The starting design is a 78-residue helical minibinder, modelled against an excisionase family DNA binding protein from Cellulomonas.

Target sequence: MPPRFLTLADVSEVLNISAQQTYQLLHSGDLRGIQIGPKKIWRIEASELEGYIQRMYERTRPASAEQVDADR

Starting design: ENFFMRLLGLSAEEMRRALRLLRSDPEEFERALVRYARRRWRSLGLDSREEIRGYAAFMEQIFEENADRIDRFLRRLQ

Structure prediction before any mutation:
């Protein structure tokens, strides 16, 4: 069972991106995370990561109505 | 597996130096992370001091949380 909250390394591994890229996603708000405790450590809910992935599928299509292969 | 090299954008040698520095001189480790972050953001043409410091703190968390895993990874490469 995957944990409900993921670490920064977990998210980077799932998306196959660098720590810098993960930081940019969190800083821009494209991926939502929380900071916990007095050290303000980052954690990302697995459902939020899944939601981010779905939003990126929508965004990557050449306009959502323009994916010609979807009509086939 | 080279996960940590891809994650951090560092060679094995750079990671060894980073872990030694974290353990021997944590204040210099923080300064080294700030210098590293500044170089990465300068290559993009625009930066702010807040973004540089935020990224350095972000990297510090990764090193602190994964130091034992990185150390084990590096020992396997020897």
């Amino acid at each position: 069972m995957p944990p409900r909250f993921l670490t920064l390394a977990d998210v980077s591994e799932v998306l196959n991106i660098s720590a810098q890229q993960t930081y940019q996603l969190l800083h821009s708000g494209d991926l939502r995370g929380i900071q916990i405790g007095p050290k303000k450590i980052w954690r990302i809910e697995a459902s939020e990561l899944e939601g981010y992935i779905q939003r990126m599928y929508e965004r990557t299509r050449p306009a959502s109505a323009e994916q010609v292969d979807a009509d086939r | 597996e080279n996960f940590f090299m891809r994650l951090l954008g560092l060679s094995a040698e750079e990671m060894r130096r980073a872990l030694r520095l974290l353990r021997s001189d944590p204040e210099e480790f923080e300064r080294a992370l700030v210098r590293y972050a500044r170089r990465r953001w300068r290559s993009l043409g625009l930066d702010s001091r807040e973004e540089i410091r935020g990224y350095a703190a972000f990297m510090e968390q990764i090193f602190e949380e994964n130091a034992d895993r990185i150390d084990r990874f590096l020992r396997r490469l020897q």

The binder lays its fourth helix across the target. Along it, E51 hydrogen bonds to target H27, Y55 rests against target Q20 and Y23, and F58 sits among target L8, A19, T22, Y23 and W42. Binder Q61 touches target L8, I41 and W42 and hydrogen bonds to the W42 backbone, while I62 meets target L8 and E65 forms a salt bridge with target R43.

From the binder's first helix, F3 leans on target E13 and L7 shares a backbone hydrogen bond with target A19. From its third, R40 hydrogen bonds to target Q20 and W41 lies against target Y23. All structures and outcomes here are model predictions, so experiments might show something different.

Does binding survive R to K at position 40 and Q to A at position 61? No, it is predicted to weaken greatly, and the starting design stays. The model finds no reliable placement for the variant. Alanine cannot make glutamine's side-chain hydrogen bond to the target W42 backbone, and lysine may not reproduce arginine's bond to target Q20. Either loss could be responsible.

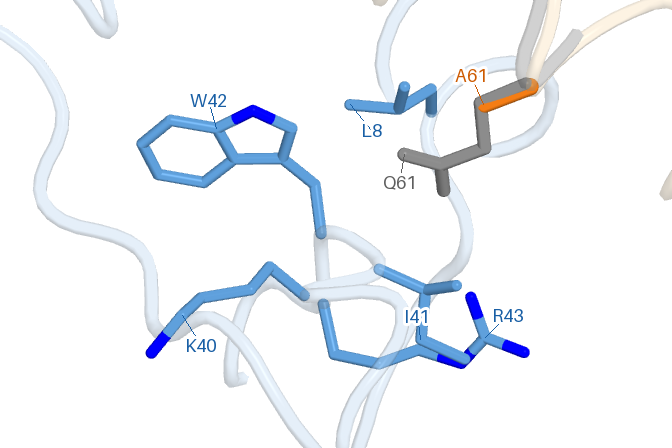
Q to A at position 61, laid onto the earlier pose, with the old side chain gray, the new one orange and target residues including I41 and W42 blue. Here and below, any dashes link polar atoms that lie close in one sampled model; only those that persist from model to model count as bonds in the text.

How would R to H at position 40, F to R at position 58 and Q to E at position 61 change engagement with the target? Predicted engagement falls sharply, and the edits are dropped. With no dependable structure, chemistry is the only guide. Arginine brings charge into a largely nonpolar patch, glutamate lacks glutamine's hydrogen bond donor, and histidine has less reach toward target Q20.

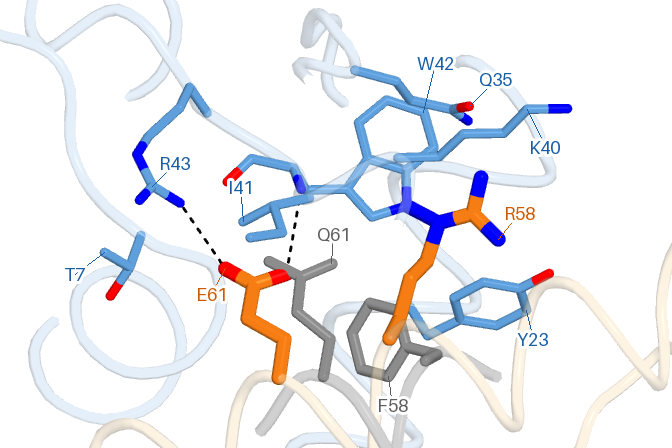
F to R at position 58 and Q to E at position 61, with target Y23, I41 and W42.

If E to Y at position 1 and F to M at position 58 went into the binder, would the complex be more or less stable? Less stable, the model predicts, so neither is kept. Position 1 has no lasting target contact in either form. Binder M58 still meets target L8, A19 and Y23 but misses T22 and W42, and nearby Q61 and I62 both lose their hold on target L8. That loosening may outweigh new contacts from binder L7 to target A9 and from the binder's L44 backbone to target Q24.

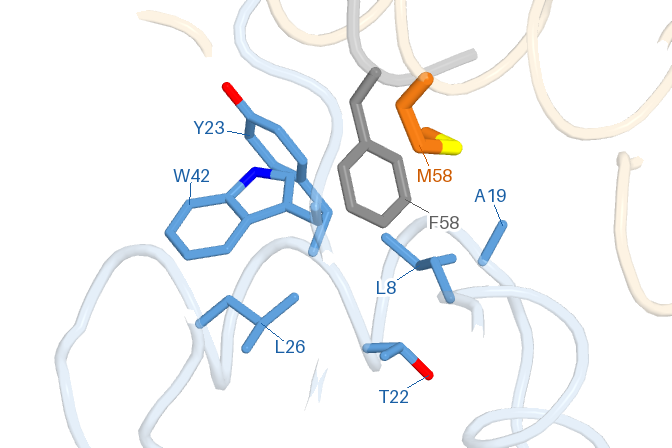
F to M at position 58, with target L8, A19, T22, Y23 and W42.

Do Y to L at position 55 and F to A at position 58 cost anything in binding? No, predicted binding improves, making this the best design so far. Binder L55 covers target Q20 and Y23 as tyrosine did, whereas A58 only grazes target L8 and Y23. Elsewhere, binder L7 reaches target A9 and E64 gains a salt bridge with target K39, though Q61 leaves target L8. Smaller side chains may let the helix settle more comfortably, but neither edit can be credited alone.

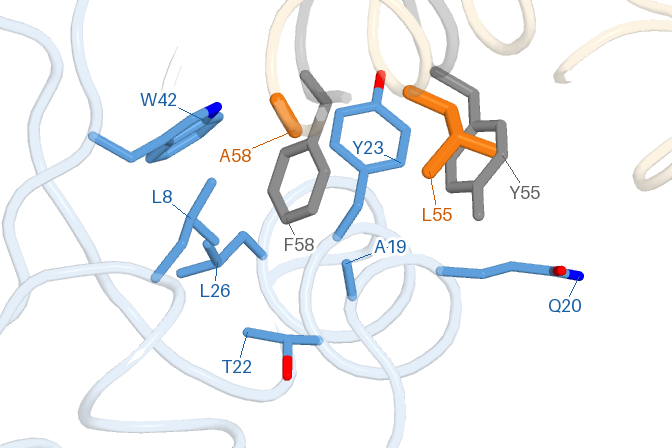
Y to L at position 55 and F to A at position 58, with target L8, Q20, Y23 and W42.

What is the expected effect of S to N at position 24 and E to V at position 51? They are expected to enhance binding, and both carry forward. Binder position 24 makes no steady contact before or after. Binder E51, which by now simply rests against target H27, gives way to a valine that does the same. A nonpolar group may suit that ring better than a charged one, but the contacts themselves do not explain the gain.

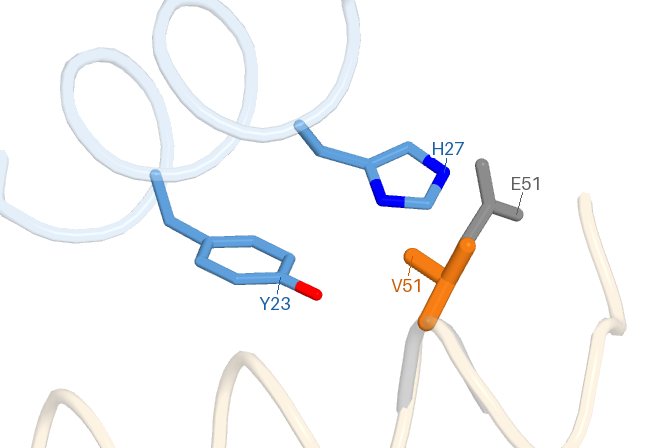
E to V at position 51, with target Y23 and H27.

Do Q to N at position 61 and E to M at position 64 make the association less stable? Yes, far less stable in the model, and both are discarded. Asparagine keeps the amide but is a carbon shorter. It loses the hydrogen bond to the target W42 backbone and merely brushes target K39, K40 and I41, which suggests that reach matters. Uncharged methionine gives up the salt bridge to target K39, and binder I62 also slips off target L8.

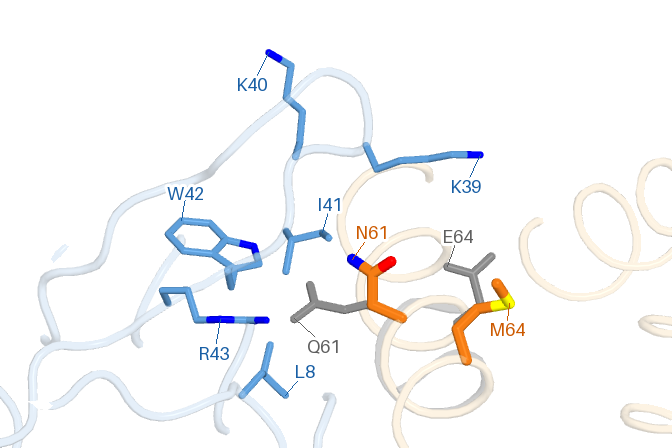
Q to N at position 61 and E to M at position 64, with target K39, I41 and W42.

Does binding come through R to Q at position 6 and L to R at position 7 intact? No, it is predicted to be much weaker, so the best design so far stands. Before the edits, binder R6 only skims target N16 and S18, while L7 nestles against target A9 and A19. The variant has no trustworthy pose, but a long, charged arginine seems a poor partner for those small nonpolar alanines.

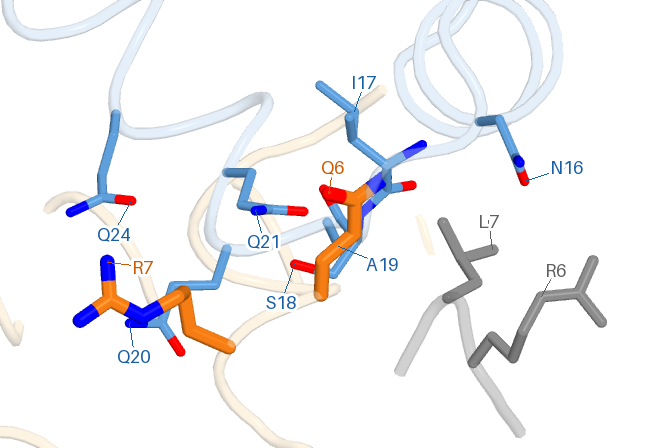
R to Q at position 6 and L to R at position 7, laid onto the earlier pose near target N16, S18 and A19.

How would engagement change with G to E at position 54, E to Q at position 60 and Q to K at position 61? Computed engagement drops steeply, and none is retained. The model cannot settle on a binding arrangement. Lysine would put positive charge near target K39, K40 and R43 in place of the amide that bonds to target W42, and glutamate might crowd target Y23 where glycine leaves room. Binder E60 has no steady contact to lose.

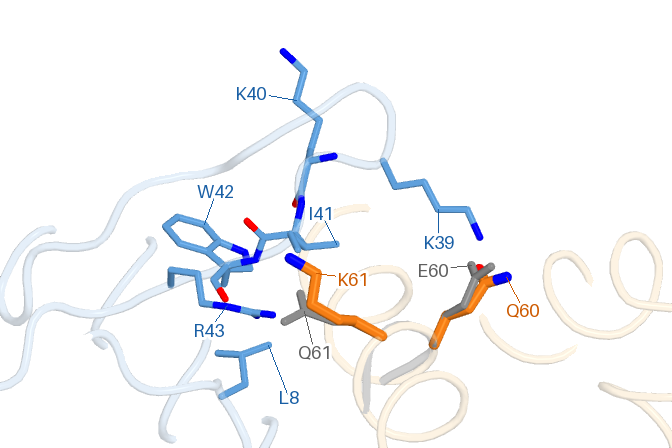
E to Q at position 60 and Q to K at position 61, laid onto the earlier pose near target K39, I41, W42 and R43.

With L to H at position 7 and E to D at position 64, would the complex be more or less stable? Much less stable, by prediction, and the edits are set aside. Binder H7 keeps the backbone bond to target A19, but trades packing on target A9 and A19 for contact with S12 and N16 and a hydrogen bond to the I17 backbone. The shorter D64 loses the salt bridge to target K39. The new polar contacts apparently do not repay these losses.

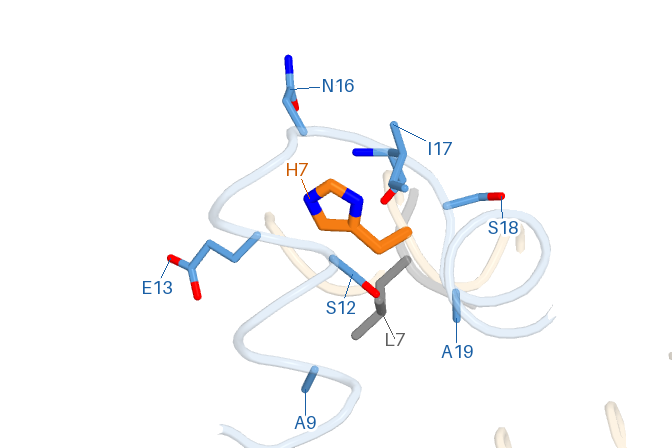
L to H at position 7, with target A9, S12, N16, I17 and A19.

Is there a binding cost to E to F at position 65 and N to D at position 66? Yes, a large predicted one, so neither stays. Phenylalanine cannot replace the charge pairing of binder E65 with target R43, whereas N66 has only a glancing contact with target A9 to give up. The salt bridge is the likelier cause, although the variant's placement is too uncertain to check.

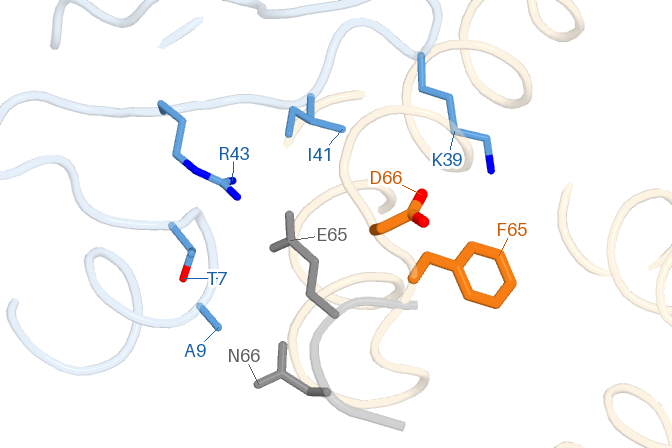
E to F at position 65 and N to D at position 66, laid onto the earlier pose near target A9 and R43.

What should we expect from F to W at position 4, A to G at position 18 and W to M at position 41? Binding is expected to strengthen, and all three enter the best design so far. Binder positions 4 and 18 have no sustained target contact in either form. At position 41, the tryptophan, by now lying against target Q24, becomes a methionine against target Q20. A flexible chain may fit better there, though the other edits could act through the binder's fold.

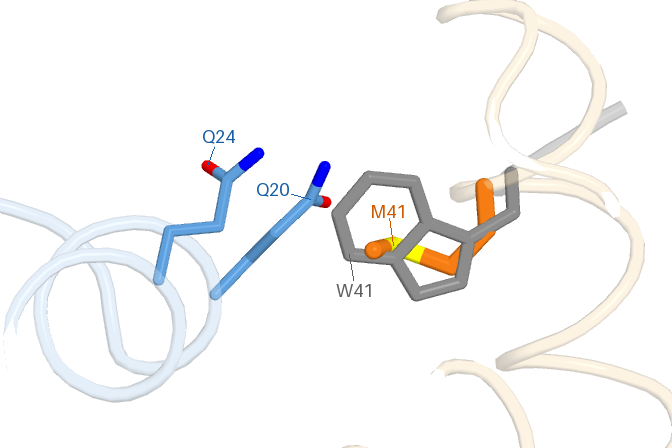
W to M at position 41, with target Q20 and Q24.

Does binding hold up under L to A at position 7, Y to F at position 36 and R to S at position 40? No, modelled binding weakens, and the design is passed over. Binder A7 retains the backbone bond to target A19 but loses the packing there. Binder S40 loses arginine's hydrogen bond and, like F36, scarcely reaches target Q20. New contacts from binder F3 to target S12 and binder L46 to target Q24 seem insufficient compensation.

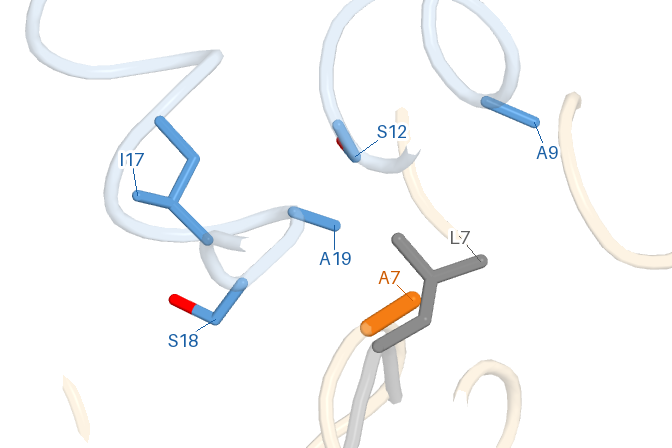
L to A at position 7, with target A9, S12 and A19.

What would M to E at position 41 and L to R at position 55 do to engagement? They weaken it in the prediction and are not adopted. Binder R55 still lies along target Q20 and Y23 and adds a hydrogen bond to target Q24, while Q61 regains packing on target L8 and W42. However, binder E41 hardly meets target Q20, and R40 loses its grip on that residue, which may matter more than the gains.

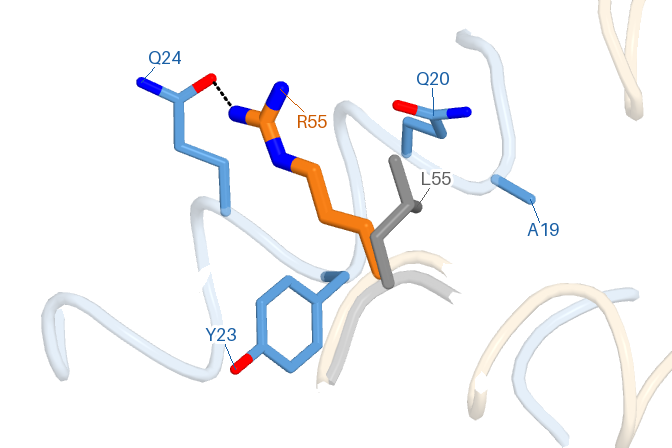
L to R at position 55, with target Q20, Y23 and Q24.

Would R to S at position 40 and L to Y at position 55 leave the complex more or less stable? Less stable, as computed, so the best design so far is unchanged. Binder S40 touches target Q20 and bonds to it through its own backbone. The restored Y55 adds contact with target A19 and a hydrogen bond to the target Q20 backbone, and binder L44 and L46 gain contacts too. This fuller interface does not explain the decline, though arginine's side-chain bond may be hard to replace.

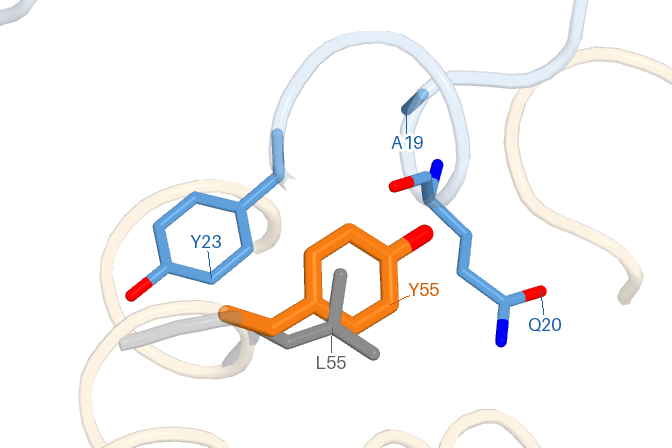
L to Y at position 55, with target A19, Q20 and Y23.

Do F to Y at position 3 and N to M at position 66 cost any binding? Yes, the predicted loss is large, and both are left behind. Beforehand, binder F3 rests on target E13 and N66 lightly touches target A9. An added hydroxyl or a longer nonpolar chain might disturb those sites, but no credible pose emerges, and the old contacts do not account for so large a change.

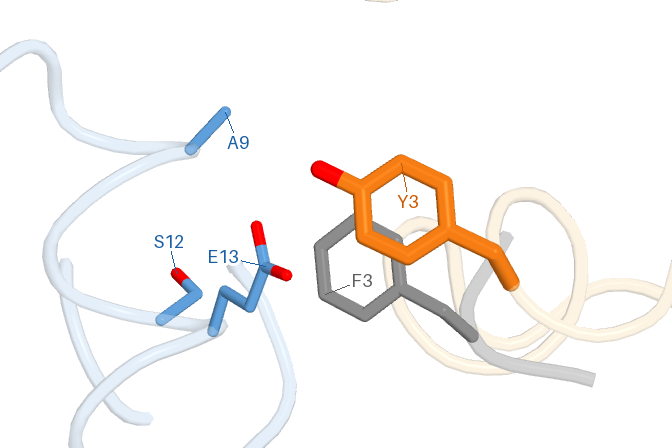
F to Y at position 3, with target A9, S12 and E13.

Is any binding given up with R to T at position 40 and L to M at position 46? Yes, a great deal according to the model, and neither edit is kept. The variant cannot be placed with confidence. Short, branched threonine is unlikely to reach target Q20 as arginine does. Binder L46, in a loop, has only marginal contact with target Q24, though its replacement may also contribute.

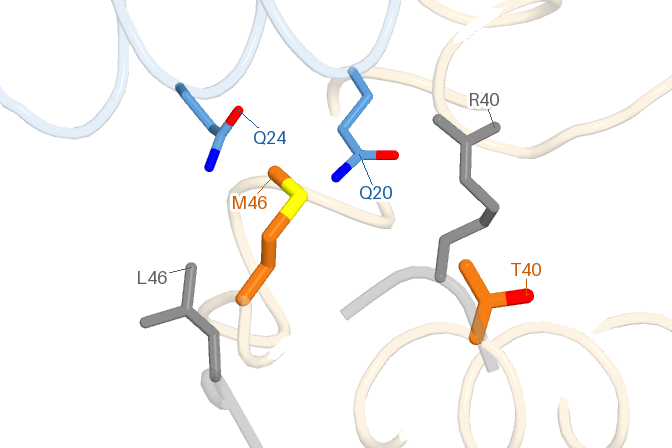
R to T at position 40 and L to M at position 46, laid onto the earlier pose near target Q20 and Q24.

What effect is expected from R to Q at position 40, G to A at position 54 and E to Q at position 64? They are expected to diminish binding greatly and are not carried forward. The bound arrangement is again unresolved. Glutamine may fail to hold target Q20 as arginine does, and alanine adds bulk near target Y23. Binder E64 is by now only faintly in contact with target K39, so its lost charge is a less obvious cause.

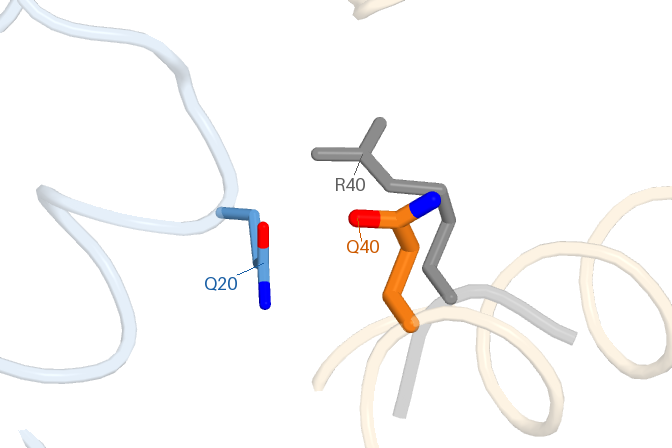
R to Q at position 40, with target Q20.

The best design overall combines F to W at position 4, A to G at position 18, S to N at position 24, W to M at position 41, E to V at position 51, Y to L at position 55 and F to A at position 58. It is predicted to bind far better than the start, with a confidently modelled interface.

Final design: ENFWMRLLGLSAEEMRRGLRLLRNDPEEFERALVRYARRRMRSLGLDSREVIRGLAAAMEQIFEENADRIDRFLRRLQ

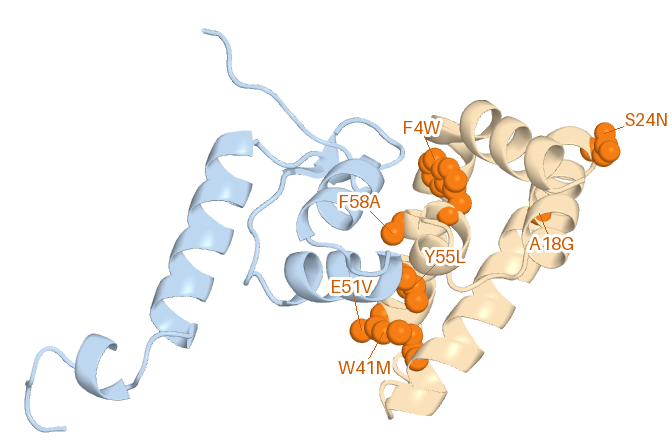
The whole final complex, with the target pale blue, the binder pale orange and side chains that differ from the start as orange spheres.

For this target, the predictions favor polar side chains with enough reach: binder R40 to hydrogen bond with target Q20, binder Q61 to bond with the target W42 backbone, and binder E65 to pair with target R43. On the first helix, they favor L7 for packing and a backbone bond at target A19, alongside F3 against target E13 and R6 bonded to target N16. Every design that replaces one of these binder residues, or G54 or E64, fares worse, although always with other edits present.

Around those anchors, the predictions favor modest nonpolar side chains: binder M41 on target Q20, V51 on target H27, L55 across target Q20 and Y23, A58 on target Y23 and I62 on target L8. They argue against shortening the polar anchors, against putting charge at binder positions 7, 41, 55, 58 or 61, and against assuming that a bulkier side chain with more contacts makes a better fit.